Scientist: The target is a Gcp-like domain-containing protein from unclassified candidate division Zixibacteria: MKVLGLDSSSSVLALGIIEDNQVRADVKVKLEGNLSEVLVDVFNQALKDLNLKVVDLQALAYSVGPGSFTGLRVGLSFVKGLSFSTGIPIVAVPTLDALASQVNLANTLVVPIIDAKKKLVYSALYTNQNGSIQKISEYMLLPLNKMVEKIPADALFILLEDENFRLTWNKLTDEKNILAKVIPLSPSGVAVAKLGLEKFRKQQVADLSNLEPLYISPVAFKTKKDA

The starting nanobody, numbered sequentially along its chain, is: QVQLQESGGGLVQAGGSLRLSCAASGSLDDLVEMGWYRQAPGKLRELVAAILYDGGTYYADSVKGRFTISRDNAKNTVYLQMNSLKAEDTAVYYCNATDLIDDEFVDYWGQGTQVTVSS

The predicted pose of the binder on its target:
Amino acid sequence: MKVLGLDSSSSVLALGIIEDNQVRADVKVKLEGNLSEVLVDVFNQALKDLNLKVVDLQALAYSVGPGSFTGLRVGLSFVKGLSFSTGIPIVAVPTLDALASQVNLANTLVVPIIDAKKKLVYSALYTNQNGSIQKISEYMLLPLNKMVEKIPADALFILLEDENFRLTWNKLTDEKNILAKVIPLSPSGVAVAKLGLEKFRKQQVADLSNLEPLYISPVAFKTKKDA
Amino acid sequence: QVQLQESGGGLVQAGGSLRLSCAASGSLDDLVEMGWYRQAPGKLRELVAAILYDGGTYYADSVKGRFTISRDNAKNTVYLQMNSLKAEDTAVYYCNATDLIDDEFVDYWGQGTQVTVSS
Repeated sequence: MKVLGLDSSSSVLALGIIEDNQVRADVKVKLEGNLSEVLVDVFNQALKDLNLKVVDLQALAYSVGPGSFTGLRVGLSFVKGLSFSTGIPIVAVPTLDALASQVNLANTLVVPIIDAKKKLVYSALYTNQNGSIQKISEYMLLPLNKMVEKIPADALFILLEDENFRLTWNKLTDEKNILAKVIPLSPSGVAVAKLGLEKFRKQQVADLSNLEPLYISPVAFKTKKDA
Repeated sequence: QVQLQESGGGLVQAGGSLRLSCAASGSLDDLVEMGWYRQAPGKLRELVAAILYDGGTYYADSVKGRFTISRDNAKNTVYLQMNSLKAEDTAVYYCNATDLIDDEFVDYWGQGTQVTVSS
């Protein structure tokens, strides 16, 4: 079973192709504002290198965000176009889930962090056991300093690779005297493909007409029913 | 603080269109998100559409393809274009803005505008 994983949610384009448990391709490209051209070239070259055609794939796993809105729209349009023309299903994979799944540390609270700009971050809490992630919180959009202050010191923070954000993170944690274990990571098309394969085997495929980038509300207000 | 004023509600026949407007008393540039919520009698308030500071948009499944949210920063105004209206769209529509003040989210709400869709 061959699955392609794609992440276009950041300044790094990541594409992976797996065949069951085997990694067949693992490509990462730092973007310079040319995602549309680079995406098509990377996709075509990866298939050519493996002597594969698009129709040889059973699923297209796409990292649906959160992240760069422009990047998500471009990447989503690309996979929708492939799915429409070939009938190959799309599997939606939350970007935070894919980041967390890259860590194989038992009994560790794993906290992926994506810069949301304006001093905000996207995050969620995970346990990762034997390569199986388990989300134990809702997806969140919250102030960076609030995120740092609320998490236990023994948690492992995963920062989506961005040098400017990492410097901001280090400054904040130093100023607040917060001891945090931090690993910067890139997006992984392989991680997206692996989670996508799991969802595909459970028949959890996306409805093309309703598939949009993942929305995370900054505040979830529930008001009482009005009279 | 930000004050929000909705307009554009009213009575419309099924299949018709309305455009809601939400004028803000201050600049939209510092807001995290603006959105439209609705509340039908006996129901909880639900999110209809949102537009984030970076231009990202969200739509509830029940309105996707029929409603469009947009923003005009020069006029400090957010719009909800509602097309192909159905009876189930009948509700009071509220404009919402979310700001970040002193590392806390602060929500502002308009007073609401009634939309009634007749068969």

Colleague: The structures and binding effects here may be plausible, but all are computed rather than measured.

Scientist: What do G55I and G56Y do together in the binder's CDR2?

Colleague: Predicted affinity is far lower. Both glycines only graze target Phe69 in the parent, and the edited design has no reliable pose. The loop may not accommodate this bulky pair, but neither edit can be blamed alone.

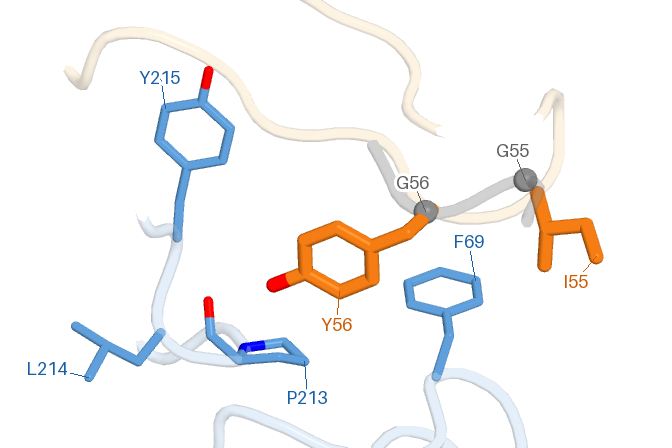
G55I and G56Y laid onto the parent's pose near target Phe69 and Tyr215, with old side chains gray, new ones orange and target residues blue. Each close-up shows one of several predicted models, with close polar atoms joined by dashes; the text goes by what most predictions agree on, which may be fewer bonds.

Scientist: How about V32F with Y53L?

Colleague: They are predicted to diminish binding sharply. In the parent, binder Val32 rests against target Leu120 and Pro218, while binder Tyr53 hydrogen-bonds to the target's Ala116 backbone and lies against its Lys117 and Lys118. No dependable pose emerges afterwards, so crowding by phenylalanine and loss of the tyrosine's bond are only possible causes.

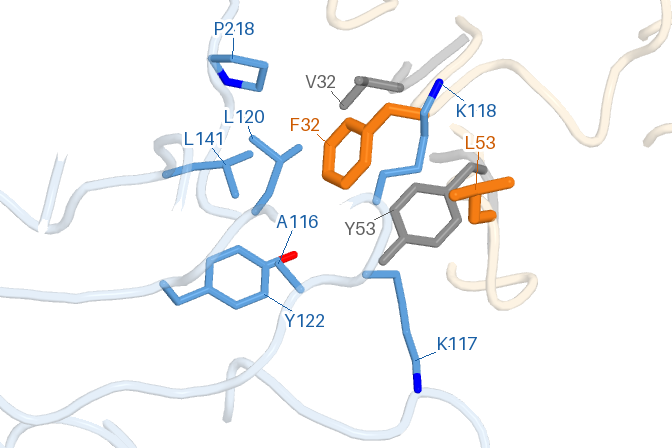
V32F and Y53L beside target Ala116, Lys117, Lys118, Leu120 and Pro218.

Scientist: And E33I with F105W?

Colleague: Predicted affinity is much lower, and the binder's placement becomes uncertain. The parent's Glu33 hydrogen-bonds to target Tyr215, and its Phe105 covers a hydrophobic target patch of Leu120, Leu141, Leu142, Pro143 and Pro218. Isoleucine's side chain cannot make that bond, and tryptophan may fit the patch poorly.

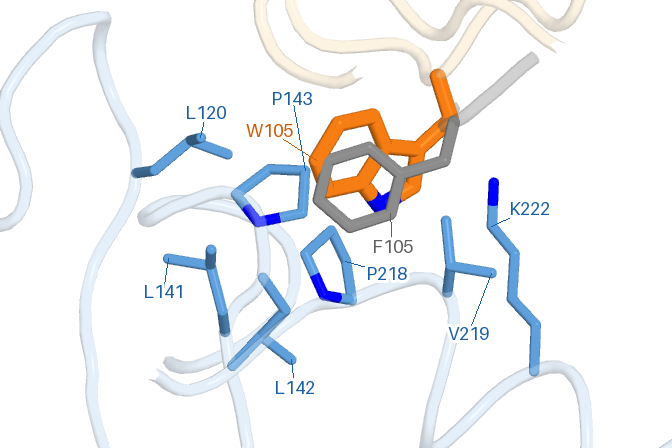
F105W among target Leu120, Leu141, Leu142, Pro143 and Pro218.

Scientist: What does G55Y do alone?

Colleague: Predicted affinity is about the same, so the parent stays. Tyrosine leans on target Phe69, which glycine hardly reaches, but pairing the rings brings no evident benefit.

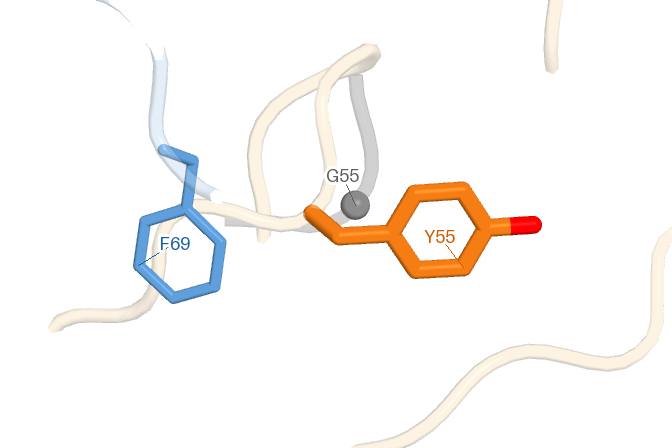
G55Y next to target Phe69.

Scientist: What about E33G and T57I?

Colleague: The pair is predicted to diminish binding. Glycine gives up the glutamate's hydrogen bond to target Tyr215 and its contact with target Pro218, while isoleucine loses the threonine's faint touch on target Phe69. The glutamate looks the greater loss, though this design doesn't isolate it.

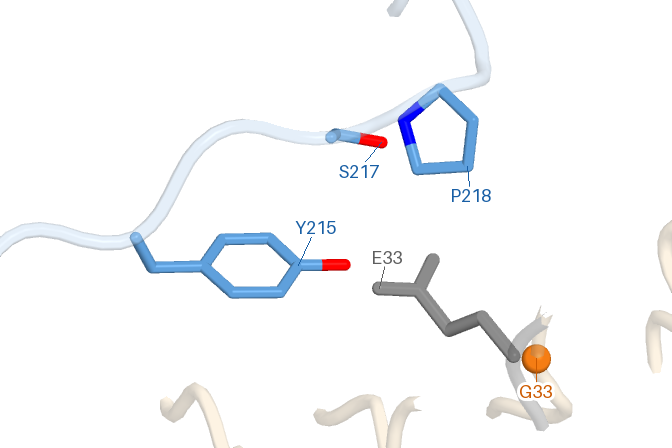
E33G near target Tyr215, Ser217 and Pro218.

Scientist: In CDR3, how does D107N fare?

Colleague: Predicted binding is essentially unchanged, and the edit isn't kept. Removing the charge ends a glancing contact with target Val219. Elsewhere, target Lys118 trades a backbone hydrogen bond with binder Asp29 for a salt bridge with binder Asp30.

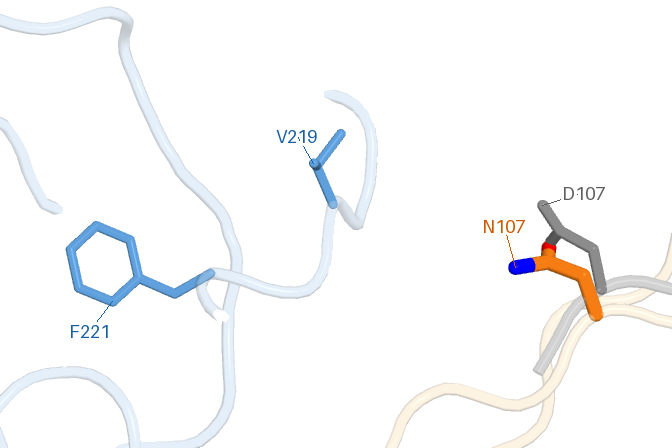
D107N beside target Val219 and Phe221.

Scientist: And G56R?

Colleague: Predicted affinity holds level, so the parent stands. Unlike glycine, arginine settles against target Phe69 and hydrogen-bonds to the target's Gly67 backbone. However, the pose shifts and binder Asp29 loses its bond to target Lys118, which may offset the gain.

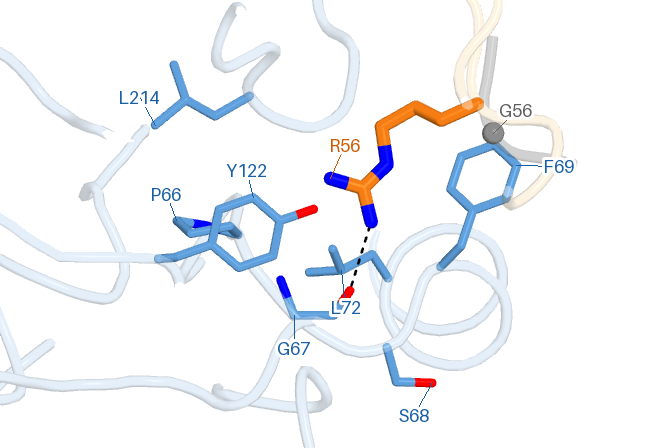
G56R near target Gly67 and Phe69.

Scientist: What happens with L100E?

Colleague: Predicted affinity is lower. The binder's leucine sits against target Leu120, whereas glutamate only skims the target's Leu120 and Pro143. A charge probably suits this greasy patch badly, and new polar links from binder Glu33, Asn96 and Thr98 to target Lys222 don't compensate.

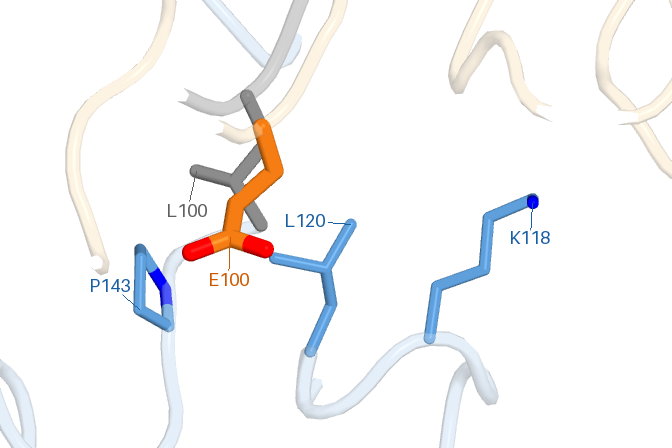
L100E beside target Lys118, Leu120 and Pro143.

Scientist: Suppose E33M comes with Y53I?

Colleague: That is predicted to diminish binding greatly, leaving no trustworthy pose. Hydrophobic side chains replace the residues that hydrogen-bond to target Tyr215 and Ala116. Losing those bonds is a plausible cause, but each edit's share is unknown.

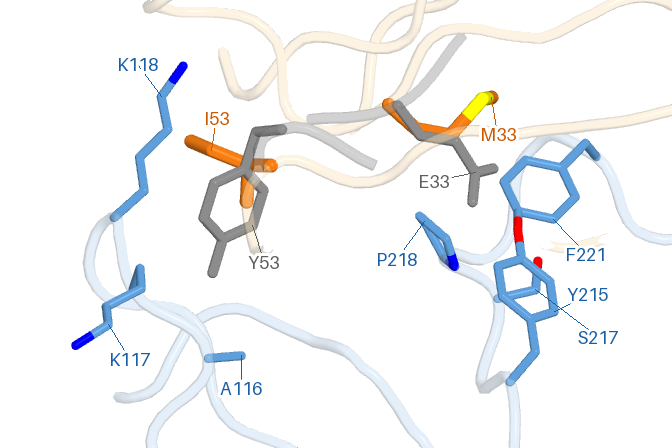
E33M and Y53I near target Ala116, Lys118, Tyr215 and Pro218.

Scientist: How does V32I do?

Colleague: It is predicted to boost binding, and this design becomes the parent. Isoleucine retains valine's contacts with target Leu120 and Pro218 and also reaches target Lys118, so one more carbon may fill the space better. Binder Glu33, Tyr37 and Asn96 also engage target Lys222, while binder Leu52 leaves target Tyr215.

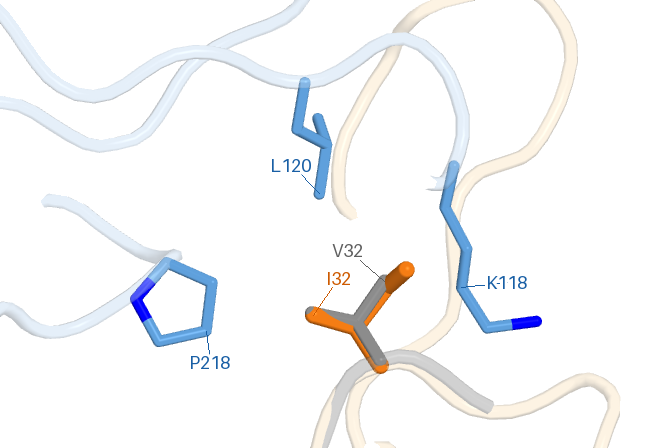
V32I among target Lys118, Leu120 and Pro218.

Scientist: On that parent, what about Y58I and T98D?

Colleague: Predicted affinity is far lower. The parent's Tyr58 lies against target Tyr215, and its Thr98 meets target Pro218 and hydrogen-bonds to target Lys222. A charge beside the proline might be costly, but the edited pair yields no convincing pose to explain the result.

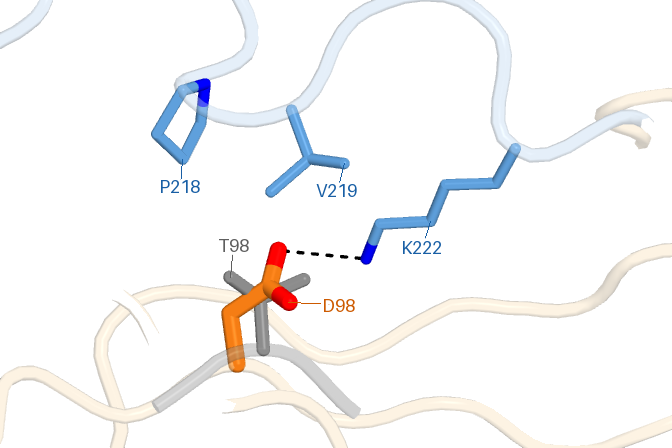
T98D near target Pro218, Val219 and Lys222.

Scientist: And D29Q with D107Q?

Colleague: Predicted affinity is higher, so both join V32I in the parent. Binder Gln29 loses the aspartate's backbone bond to target Lys118, and Gln107 has looser contact with target Val219. The pose shifts: binder Asp30 forms a salt bridge with target Lys118 and binder Leu52 returns to target Tyr215, while some contacts with target Lys117 and Lys222 go. The rearrangement or the reduced negative charge may help, but neither edit earns separate credit.

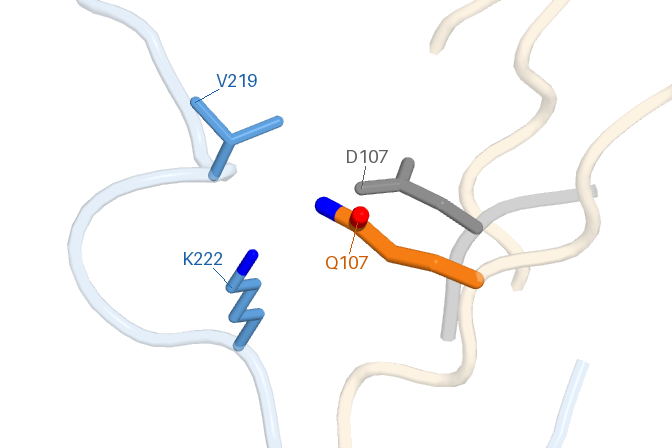
D107Q beside target Val219 and Lys222.

Scientist: What does Y58N do?

Colleague: This edit is predicted to boost binding and is carried forward. Asparagine still nestles against target Tyr215, and binder Glu33 gains a hydrogen bond to target Ser217. The smaller side chain may let this face settle more comfortably.

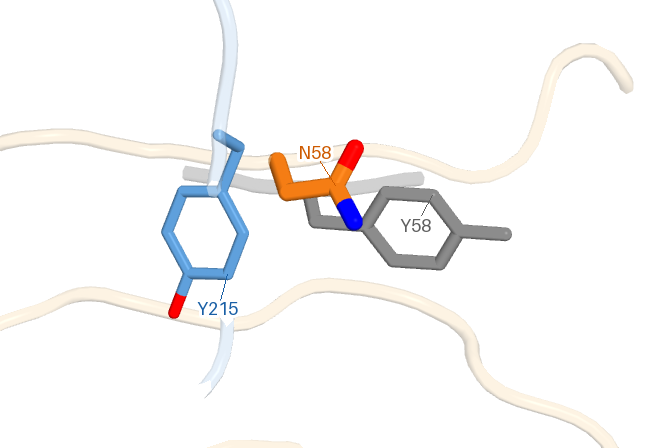
Y58N next to target Tyr215.

Scientist: How about D30G and L52V?

Colleague: Together they are predicted to diminish binding severely. Glycine removes the salt bridge to target Lys118. Valine still reaches target Tyr215, but binder Ala50 no longer does. Lost charge pairing, looser packing or both could be responsible.

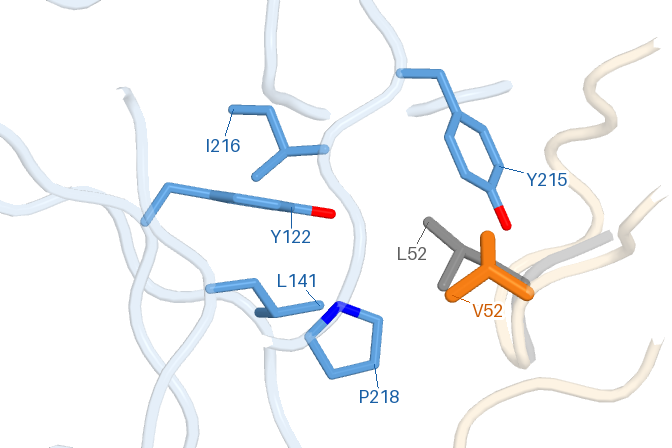
L52V near target Tyr215, Ile216 and Pro218.

Scientist: And Y53R?

Colleague: Predicted affinity is much lower. Arginine stays against target Lys118 but hydrogen-bonds to the target's backbone at Lys117 instead of Ala116, and binder Ala50 loses target Tyr215. The site seems to prefer tyrosine's ring and hydroxyl, and a positive charge beside two lysines may add a penalty.

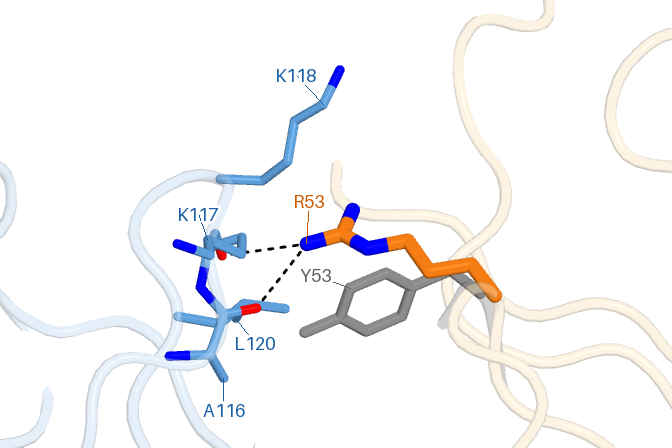
Y53R beside target Ala116, Lys117 and Lys118.

Scientist: What comes of T57V?

Colleague: Predicted affinity hardly moves, and the parent keeps threonine. Either side chain merely brushes target Tyr215, so the hydroxyl appears to matter little.

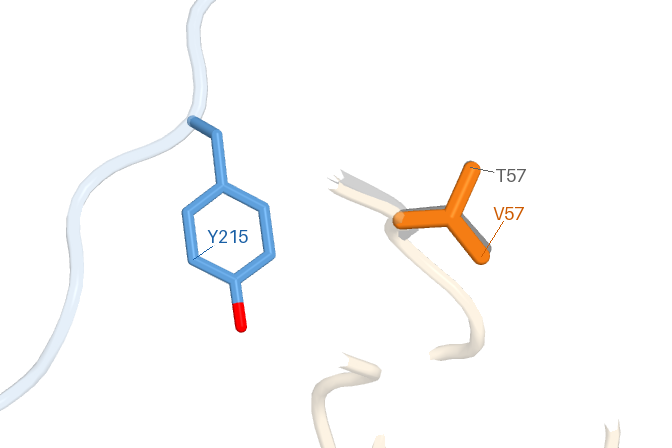
T57V near target Tyr215.

Scientist: And G56W together with T57V?

Colleague: Predicted affinity is lower. Where glycine scarcely meets the target, tryptophan spreads over its Phe69, Leu72, Pro213, Leu214 and Tyr215, while the binder's valine stays peripheral. Since T57V alone is neutral, tryptophan is the likely cause, although its added contacts don't explain the drop.

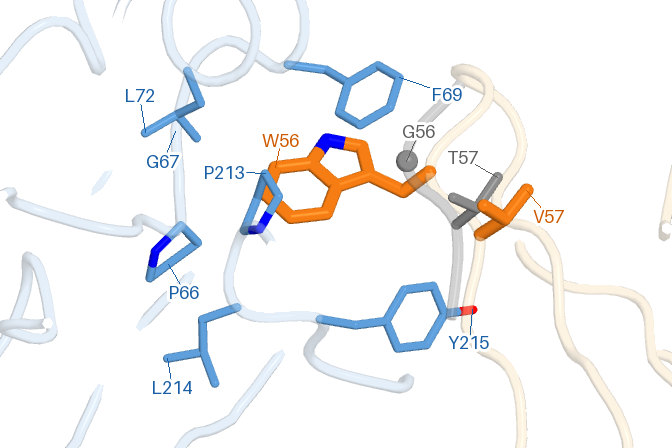
G56W and T57V near target Phe69, Leu72, Pro213, Leu214 and Tyr215.

Scientist: Which design is best overall?

Colleague: The one carrying D29Q, V32I, Y58N and D107Q, with predicted affinity far higher than the start: QVQLQESGGGLVQAGGSLRLSCAASGSLQDLIEMGWYRQAPGKLRELVAAILYDGGTNYADSVKGRFTISRDNAKNTVYLQMNSLKAEDTAVYYCNATDLIDDEFVQYWGQGTQVTVSS

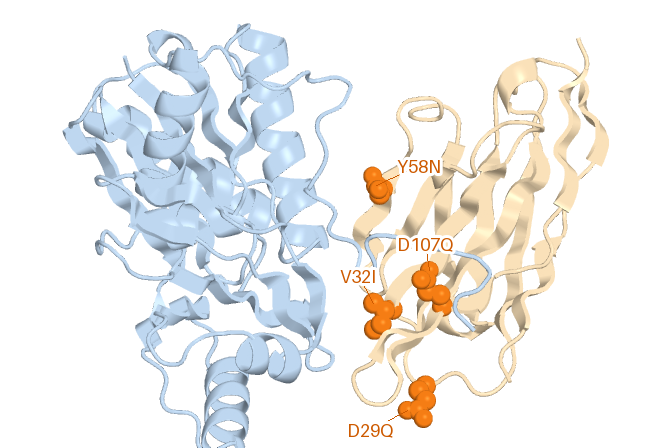
The final complex, with the target pale blue, the binder pale orange and the side chains that differ from the start as orange spheres.

Scientist: So what does this target want from a binder?

Colleague: The predictions favor hydrophobic binder residues, Ile32, Leu100 and Phe105, over the target patch around Leu120, Pro143 and Pro218. Around target Tyr215, they favor the binder's Ala50, Leu52 and compact Asn58, with Glu33 supplying hydrogen bonds. Binder Tyr53 is best kept for its modelled bond to the target's Ala116 backbone. Acidic binder residues complete the interface: Asp30 pairs with target Lys118, Glu104 with target Lys146, and Asp103 with target Asn145.

They disfavor glutamate at binder position 100, arginine at 53 and probably large aromatics at 56. Replacing binder Glu33 also looks risky, though that evidence comes only from paired edits. Extra contact with target Phe69 brings no predicted gain.